Sequence changes in a minibinder against a Rieske domain-containing protein

Target, a Rieske domain-containing protein (possibly a single domain of it): MGEMVKVAQKKDVAQSKGVAVEAGGRKVALFNVGGKYYAIDDECTHAGGSLSEGELDGHTVTCPWHGAEFDVQTGQVVGAPADVDVKGYKVVVDGEDIKIEV

Starting minibinder: DLELLYRKLSKKEKRQLRRELRRLRREKRRVYDKMKKLSGKGPGESMTKEDWEKFEIKHPDIYAYFMRLMHAIQFIKRILRSQ

Backbone model:
């Protein structure tokens, strides 16, 4: 059972946007898709670009460096040039607080 | 073309863009697989940041083509999303 860490408030993450947060010494990308919140590693596995800076299209985020695509719900690769999934994190919303299990 | 981001597209035009998007994605996968092979990567291996930097220097034309595919895909996605 991991530690729940508050990383943001709902107001800090606009619909269809991502923000980079720190949880347990890790950089995590936190996304708001349709009022639901998802968290994956911020560092793209193919070359290290920041996924929180990527463009969201539904549940798919595109890394800004070379266009690798990931499903923010699971961290799974959905588009080249990535070949390795990023880690996904459990997100819990507690009132206005967004918490991530690390 | 920025006008496409703001103009309402016909049903036929949207279908044509979705078809082109699928084609570009297939081509991007094909080009990336070629880039991996040229970089000495086997199945299941990824190009690292260093591999990409070296590839841009060693094969600038293929690198530029890949980047144009990436940008074209993103542009079409933005057009379709604006509808």
């Amino acid at each position: 059972m991991g530690e729940m860490v508050k990383v943001a408030q709902k107001k800090d993450v606009a619909q269809s946007k991502g923000v980079a947060v720190e949880a347990g010494g890790r950089k995590v990308a936190l996304f708001n898709v349709g009022g639901k919140y998802y968290a994956i590693d911020d560092e793209c596995t193919h070359a290290g670009g920041s996924l929180s800076e990527g463009e969201l299209d539904g549940h798919t985020v595109t890394c800004p460096w070379h266009g690798a695509e990931f499903d923010v719900q699971t961290g799974q690769v959905v588009g080249a040039p990535a070949d390795v999934d990023v880690k996904g994190y459990k997100v819990v919303v507690d009132g206005e607080d967004i918490k991530i299990e690390v | 073309d920025l006008e496409l981001l703001y103009r309402k597209l016909s049903k036929k035009e949207k279908r044509q863009l979705r078809r082109e998007l699928r084609r570009l994605r297939r081509e991007k996968r094909r080009v990336y697989d070629k880039m991996k092979k040229l970089s000495g990567k086997g199945p299941g291996e990824s190009m690292t940041k260093e591999d990409w930097e070296k590839f841009e220097i060693k094969h600038p034309d293929i690198y530029a083509y890949f980047m144009r595919l990436m940008h074209a895909i993103q542009f079409i996605k933005r057009i379709l999303r604006s509808q």

All structures and effects on binding described here came from computation, and none was measured.

1. S46→D made predicted binding much stronger than that of the starting design. The serine, in a binder loop, had hydrogen-bonded to target D83. The aspartate lay against target H46, A82, D83 and V84 and hydrogen-bonded to the backbone of D83 and V84. A carboxylate is a good acceptor for backbone amides, which probably outweighed both the nearby negative charge of D83 and the loss of binder Y32's hydrogen bond to that residue. This mutant became the incumbent.

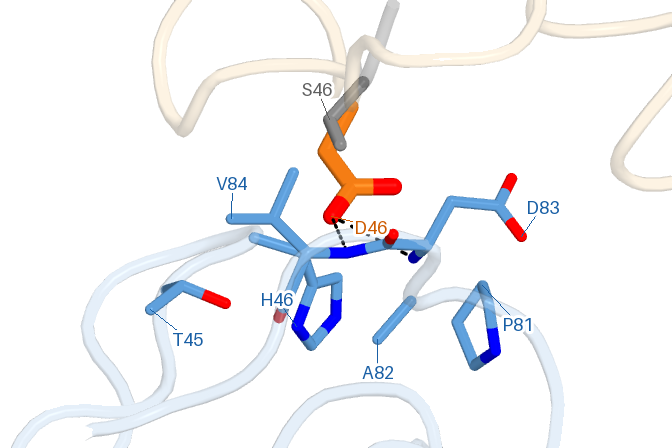
S46→D, with the old side chain in gray, the new one in orange and target residues, including H46, A82, D83 and V84, in blue. Throughout, dashed lines are the polar contacts of just the one model drawn; the discussion ignores those that don't recur across predictions.

2. R25→K + F66→L underperformed the incumbent in silico by a wide margin. Binder R25, in helix 2, had formed a salt bridge with target E69, while F66, in helix 4, had rested on target H66 and P81. The mutant could not be placed reliably on the target, so its contacts were unknown. Leucine may have covered those rings less well than phenylalanine, but the two changes were not separated.

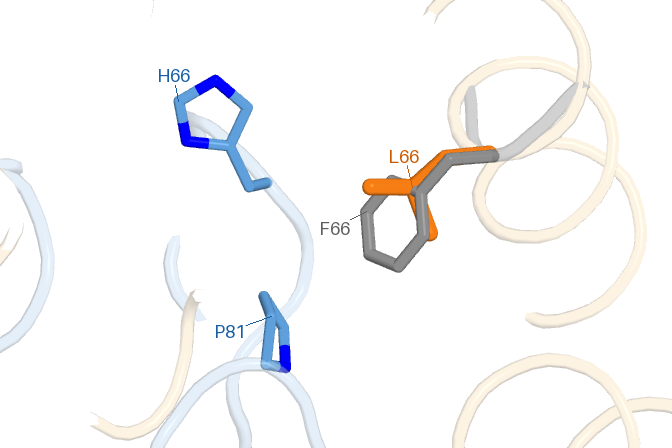
F66→L beside target H66 and P81, with the mutant overlaid on the incumbent's pose.

3. With K49→V + Q74→N, predicted affinity fell sharply. In the incumbent, K49 of helix 3 lay against target W65, and Q74 of helix 4 against target T62. No dependable model of the mutant complex emerged. Both replacements were shorter and might have failed to reach their partners, although either could have caused the decline.

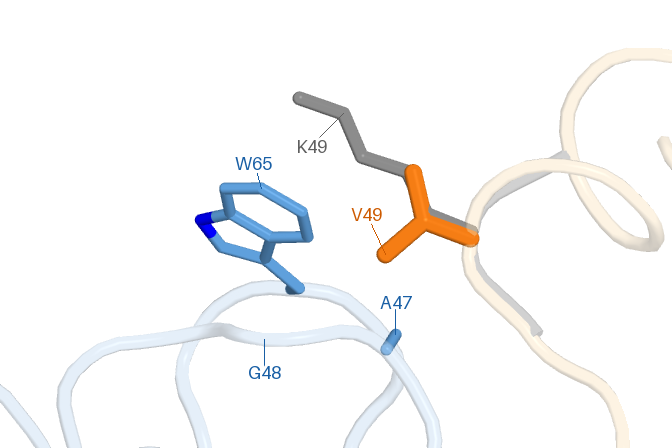
K49→V near target A47 and W65, superimposed on the incumbent's pose.

4. D46→R was computed to be unfavorable. The arginine in the binder loop touched target H46 and hydrogen-bonded to its backbone, but gave up the aspartate's contacts with target A82, D83 and V84. Binder Y32 and W52 gained hydrogen bonds to target H46, while Y32 lost its contact with target A80 and its bond to the P81 backbone. Fitting the backbone around target D83 appeared to matter more than offering an opposite charge.

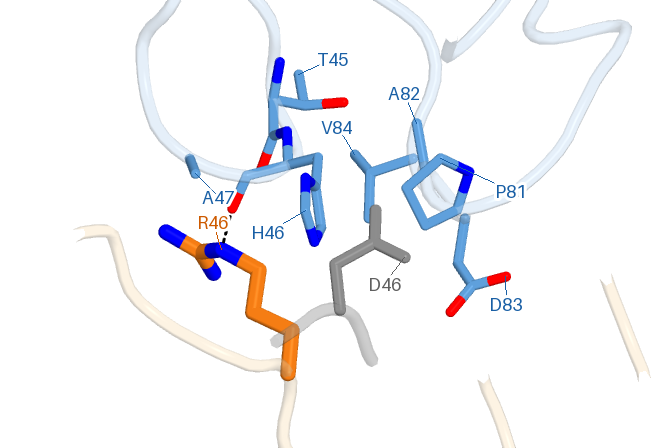
D46→R among target H46, A82, D83 and V84.

5. D46→N + A72→R led to much weaker predicted binding. The asparagine touched target H46 and hydrogen-bonded to the backbone of T45 and D83, but lacked the aspartate's bond to V84 and its close fit along A82 through V84. Binder position 72, in helix 4, had no persistent target contact before or after. The neutral amide may have been a poor substitute for the carboxylate, though an indirect effect of R72 could not be excluded.

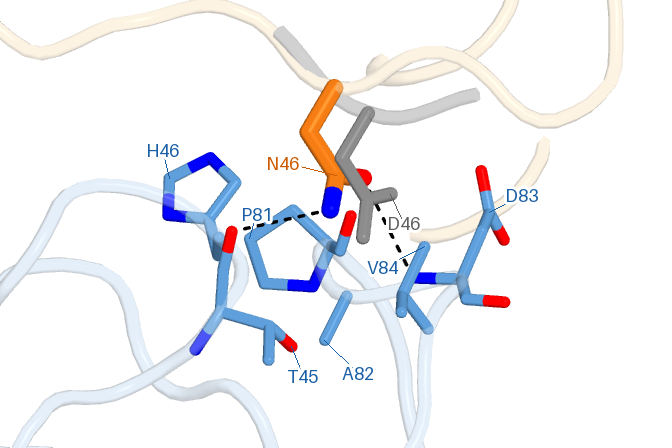
D46→N with target T45, H46, D83 and V84.

6. For F66→L + K77→S, predicted affinity decreased greatly. Both positions lay in binder helix 4, where F66 had contacted target H66 and P81, and K77 had touched target D57, hydrogen-bonded to T62 and formed a salt bridge with E69. The mutant's placement was uncertain, but a short, neutral serine could not have supplied that salt bridge. The share of the loss due to each change remained unknown.

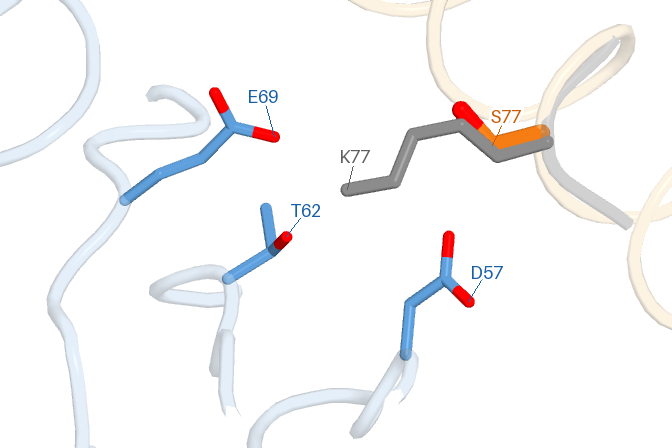
K77→S near target D57, T62 and E69, overlaid on the incumbent's pose.

7. W52→Y was computed to be strongly unfavorable. The tryptophan, in binder helix 3, had nestled against target H46, H66 and P81, and no trustworthy arrangement was found with tyrosine. An aromatic ring alone seemed insufficient, perhaps because the larger indole was needed to span these target loop residues.

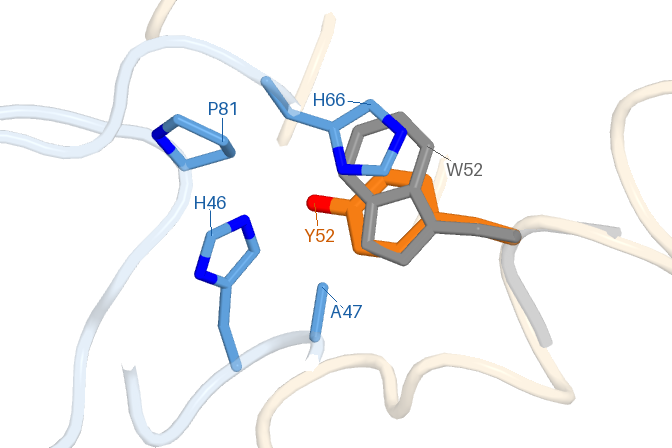
W52→Y beside target H46, H66 and P81, shown in the incumbent's pose.

8. Y32→I caused a large fall in predicted affinity. From binder helix 2, the tyrosine had lain over target A80 and P81 and hydrogen-bonded to the P81 backbone. The mutant complex was too uncertain for contacts to be assigned. Isoleucine offered neither a flat ring to set against the proline nor a hydroxyl, and either absence may have mattered.

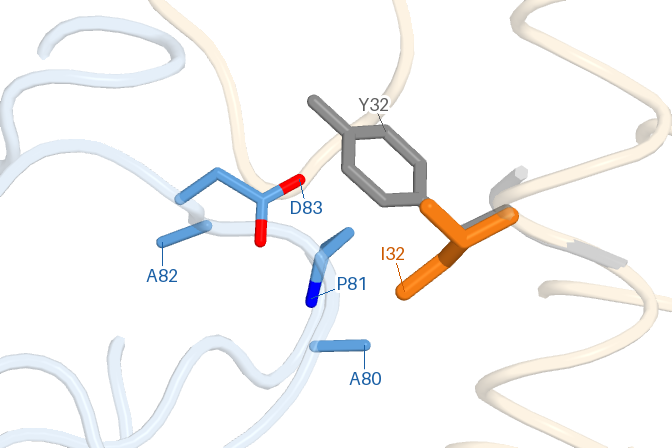
Y32→I near target A80 and P81, superimposed on the incumbent's pose.

9. The R81→V mutant greatly underperformed the incumbent in silico. Near the end of binder helix 4, the arginine had formed a salt bridge with target E55 and leaned on D57, whereas valine only grazed D57. This acidic stretch of target strand appeared to favor a long, positively charged partner.

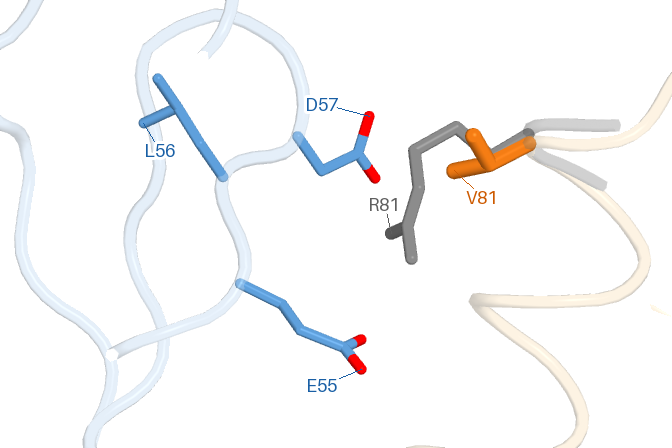
R81→V with target E55, L56 and D57.

10. With W52→L, predicted binding was far weaker. The mutant could not be positioned with any certainty, so it was unclear whether leucine retained any of the tryptophan's contacts with target H46, H66 and P81. Together with mutant 7, this suggested that a smaller side chain, whether aromatic or aliphatic, could not replace the broad indole.

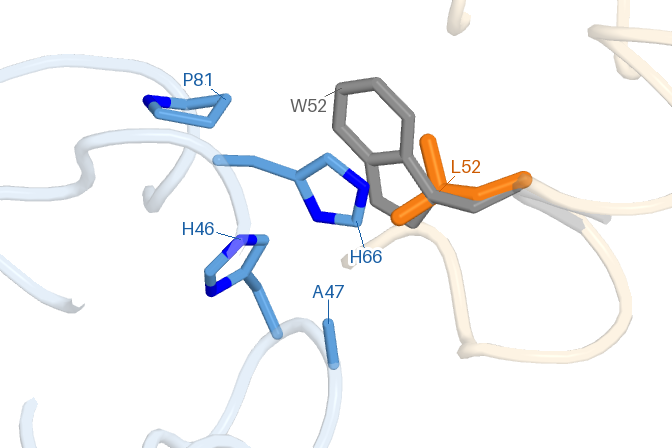
W52→L beside target H46, H66 and P81, overlaid on the incumbent's pose.

11. Q74→L increased predicted affinity. Like the glutamine before it, the leucine in binder helix 4 rested on target T62, and elsewhere binder Y32 gained a contact with target A82. A nonpolar side chain may have suited the threonine's methyl group better, while avoiding the cost of burying an amide. The mutant became the incumbent, now carrying S46→D + Q74→L.

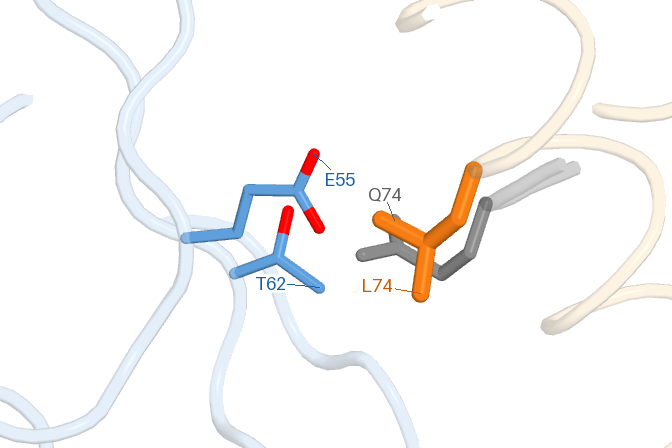
Q74→L next to target E55 and T62.

12. After K77→R, predicted affinity fell. The arginine in binder helix 4 kept the lysine's contact with target D57 and its salt bridge with E69. It also added a salt bridge with D57 and hydrogen bonds to T62 and the T60 backbone, while binder Y32 lost its contact with target A82. These contacts did not readily explain the result, since the extra polar interactions brought no net benefit.

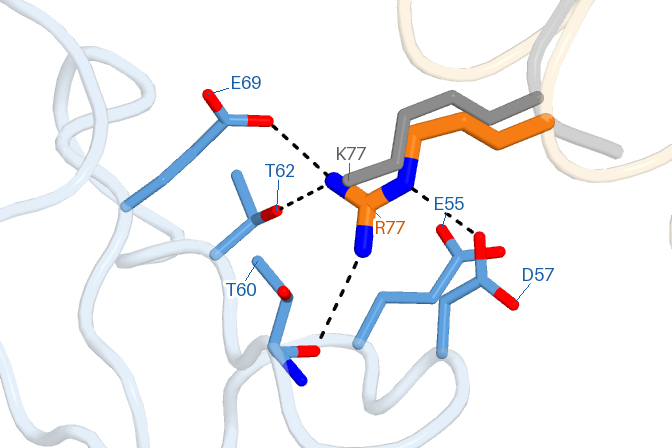
K77→R among target D57, T60, T62 and E69.

13. R25→K + I73→Q outperformed the incumbent in silico. In binder helix 2, the arginine's salt bridge with target E69 gave way to a hydrogen bond from lysine to the backbone of target V78. In helix 4, I73 had made no lasting target contact, and Q73 merely brushed E69. Binder F66 also lost its contact with target H66. These shifts offered no clear explanation, and neither change could be credited alone. The presence of K25 here did suggest that F66→L had been the greater liability in mutant 2. Both changes were carried into the new incumbent.

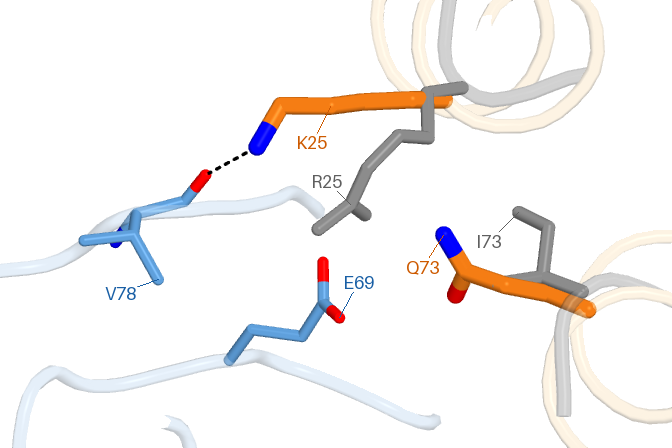
R25→K + I73→Q with target E69 and V78.

14. The reversion D46→S sharply decreased predicted affinity. Serine again hydrogen-bonded to target D83, but the aspartate's bonds to the D83 and V84 backbone and its snug fit against that loop disappeared. Binder R29 and Y32 also lost their contacts with target A82. Contacts gained between binder F66 and target H66, and between binder R81 and target E55, did not compensate. The result supported the interpretation of mutant 1 in a different sequence background.

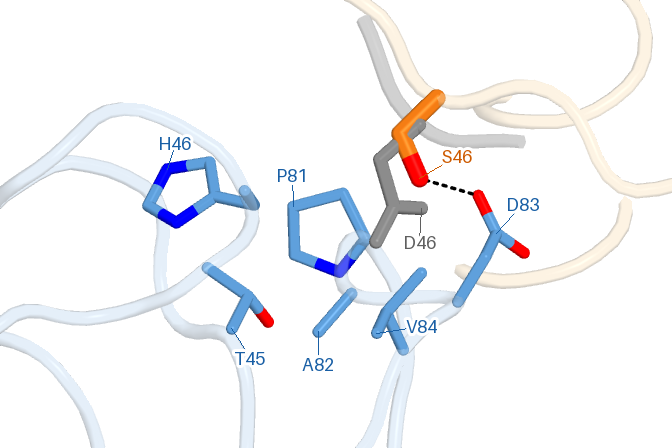
D46→S among target H46, A82, D83 and V84.

15. R29→Q + M70→T was computed to be highly unfavorable. In binder helix 2, Q29 still touched target A80 but lacked the arginine's salt bridge with D83 and hydrogen bond to the A82 backbone. In helix 4, M70 had stretched across target W65, H66 and G67, whereas threonine reached only H66, hydrogen-bonding to its backbone. Binder K28, Q73 and K77 gained hydrogen bonds, but K28 lost hold of target A80, and K77 of target D57. The lost charge pair, the reduced nonpolar coverage or both may have been responsible.

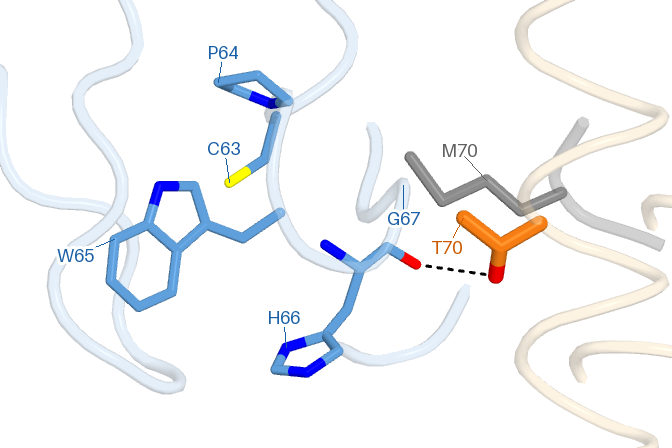
M70→T beside target W65, H66 and G67.

16. M70→Q weakened predicted binding. The glutamine still lay against target H66 and G67 but no longer against W65, and binder K77 lost its contact with target D57. Because glutamine is similar in length to methionine, the result pointed to a preference for a nonpolar side chain beside the target's tryptophan, consistent with the threonine in mutant 15.

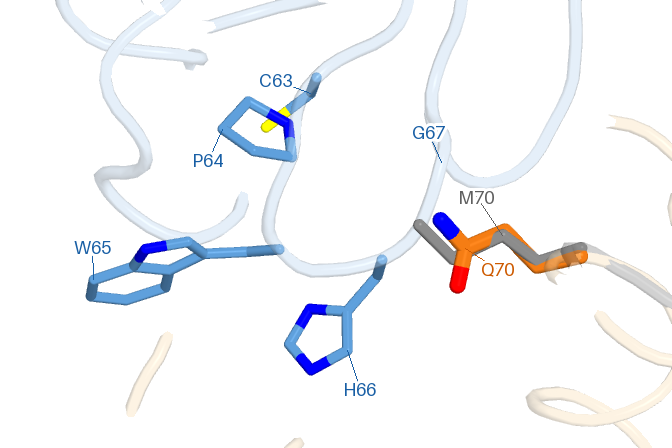
M70→Q next to target W65, H66 and G67.

The best design was mutant 13, which carried R25→K + S46→D + I73→Q + Q74→L. It far outperformed the starting design in silico, and its interface was predicted with confidence.

Final minibinder: DLELLYRKLSKKEKRQLRRELRRLKREKRRVYDKMKKLSGKGPGEDMTKEDWEKFEIKHPDIYAYFMRLMHAQLFIKRILRSQ

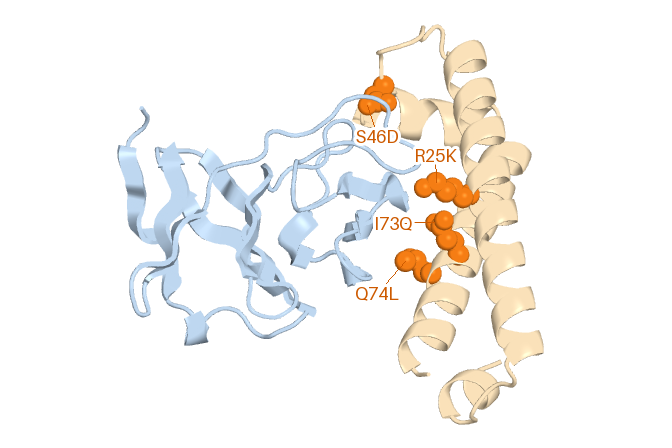
The whole final complex, with the target in pale blue, the binder in pale orange and the side chains that differ from the start as orange spheres.

Overall, the predictions favored large aromatic or nonpolar binder side chains against the target's loops: W52 on target H46, H66 and P81, Y32 on target A80 through A82, and M70 across target W65 through G67. They also favored aspartate at binder position 46, where it engaged the backbone of target D83 and V84 despite the neighboring like charge. Along the target's strands, they favored leucine at binder position 74 over T62, and the basic binder residues K77 and R81 facing target E55, D57 and E69. Keeping binder R29, K49 and F66, and adopting K25 with Q73, had support only from paired changes.

The changes to avoid, according to the predictions, were smaller side chains at binder positions 32 and 52, polar ones at 70, a short neutral one at 81, and replacement of the aspartate at 46. Even arginine in place of binder K77, with the same charge and added contacts, was computed to be unfavorable.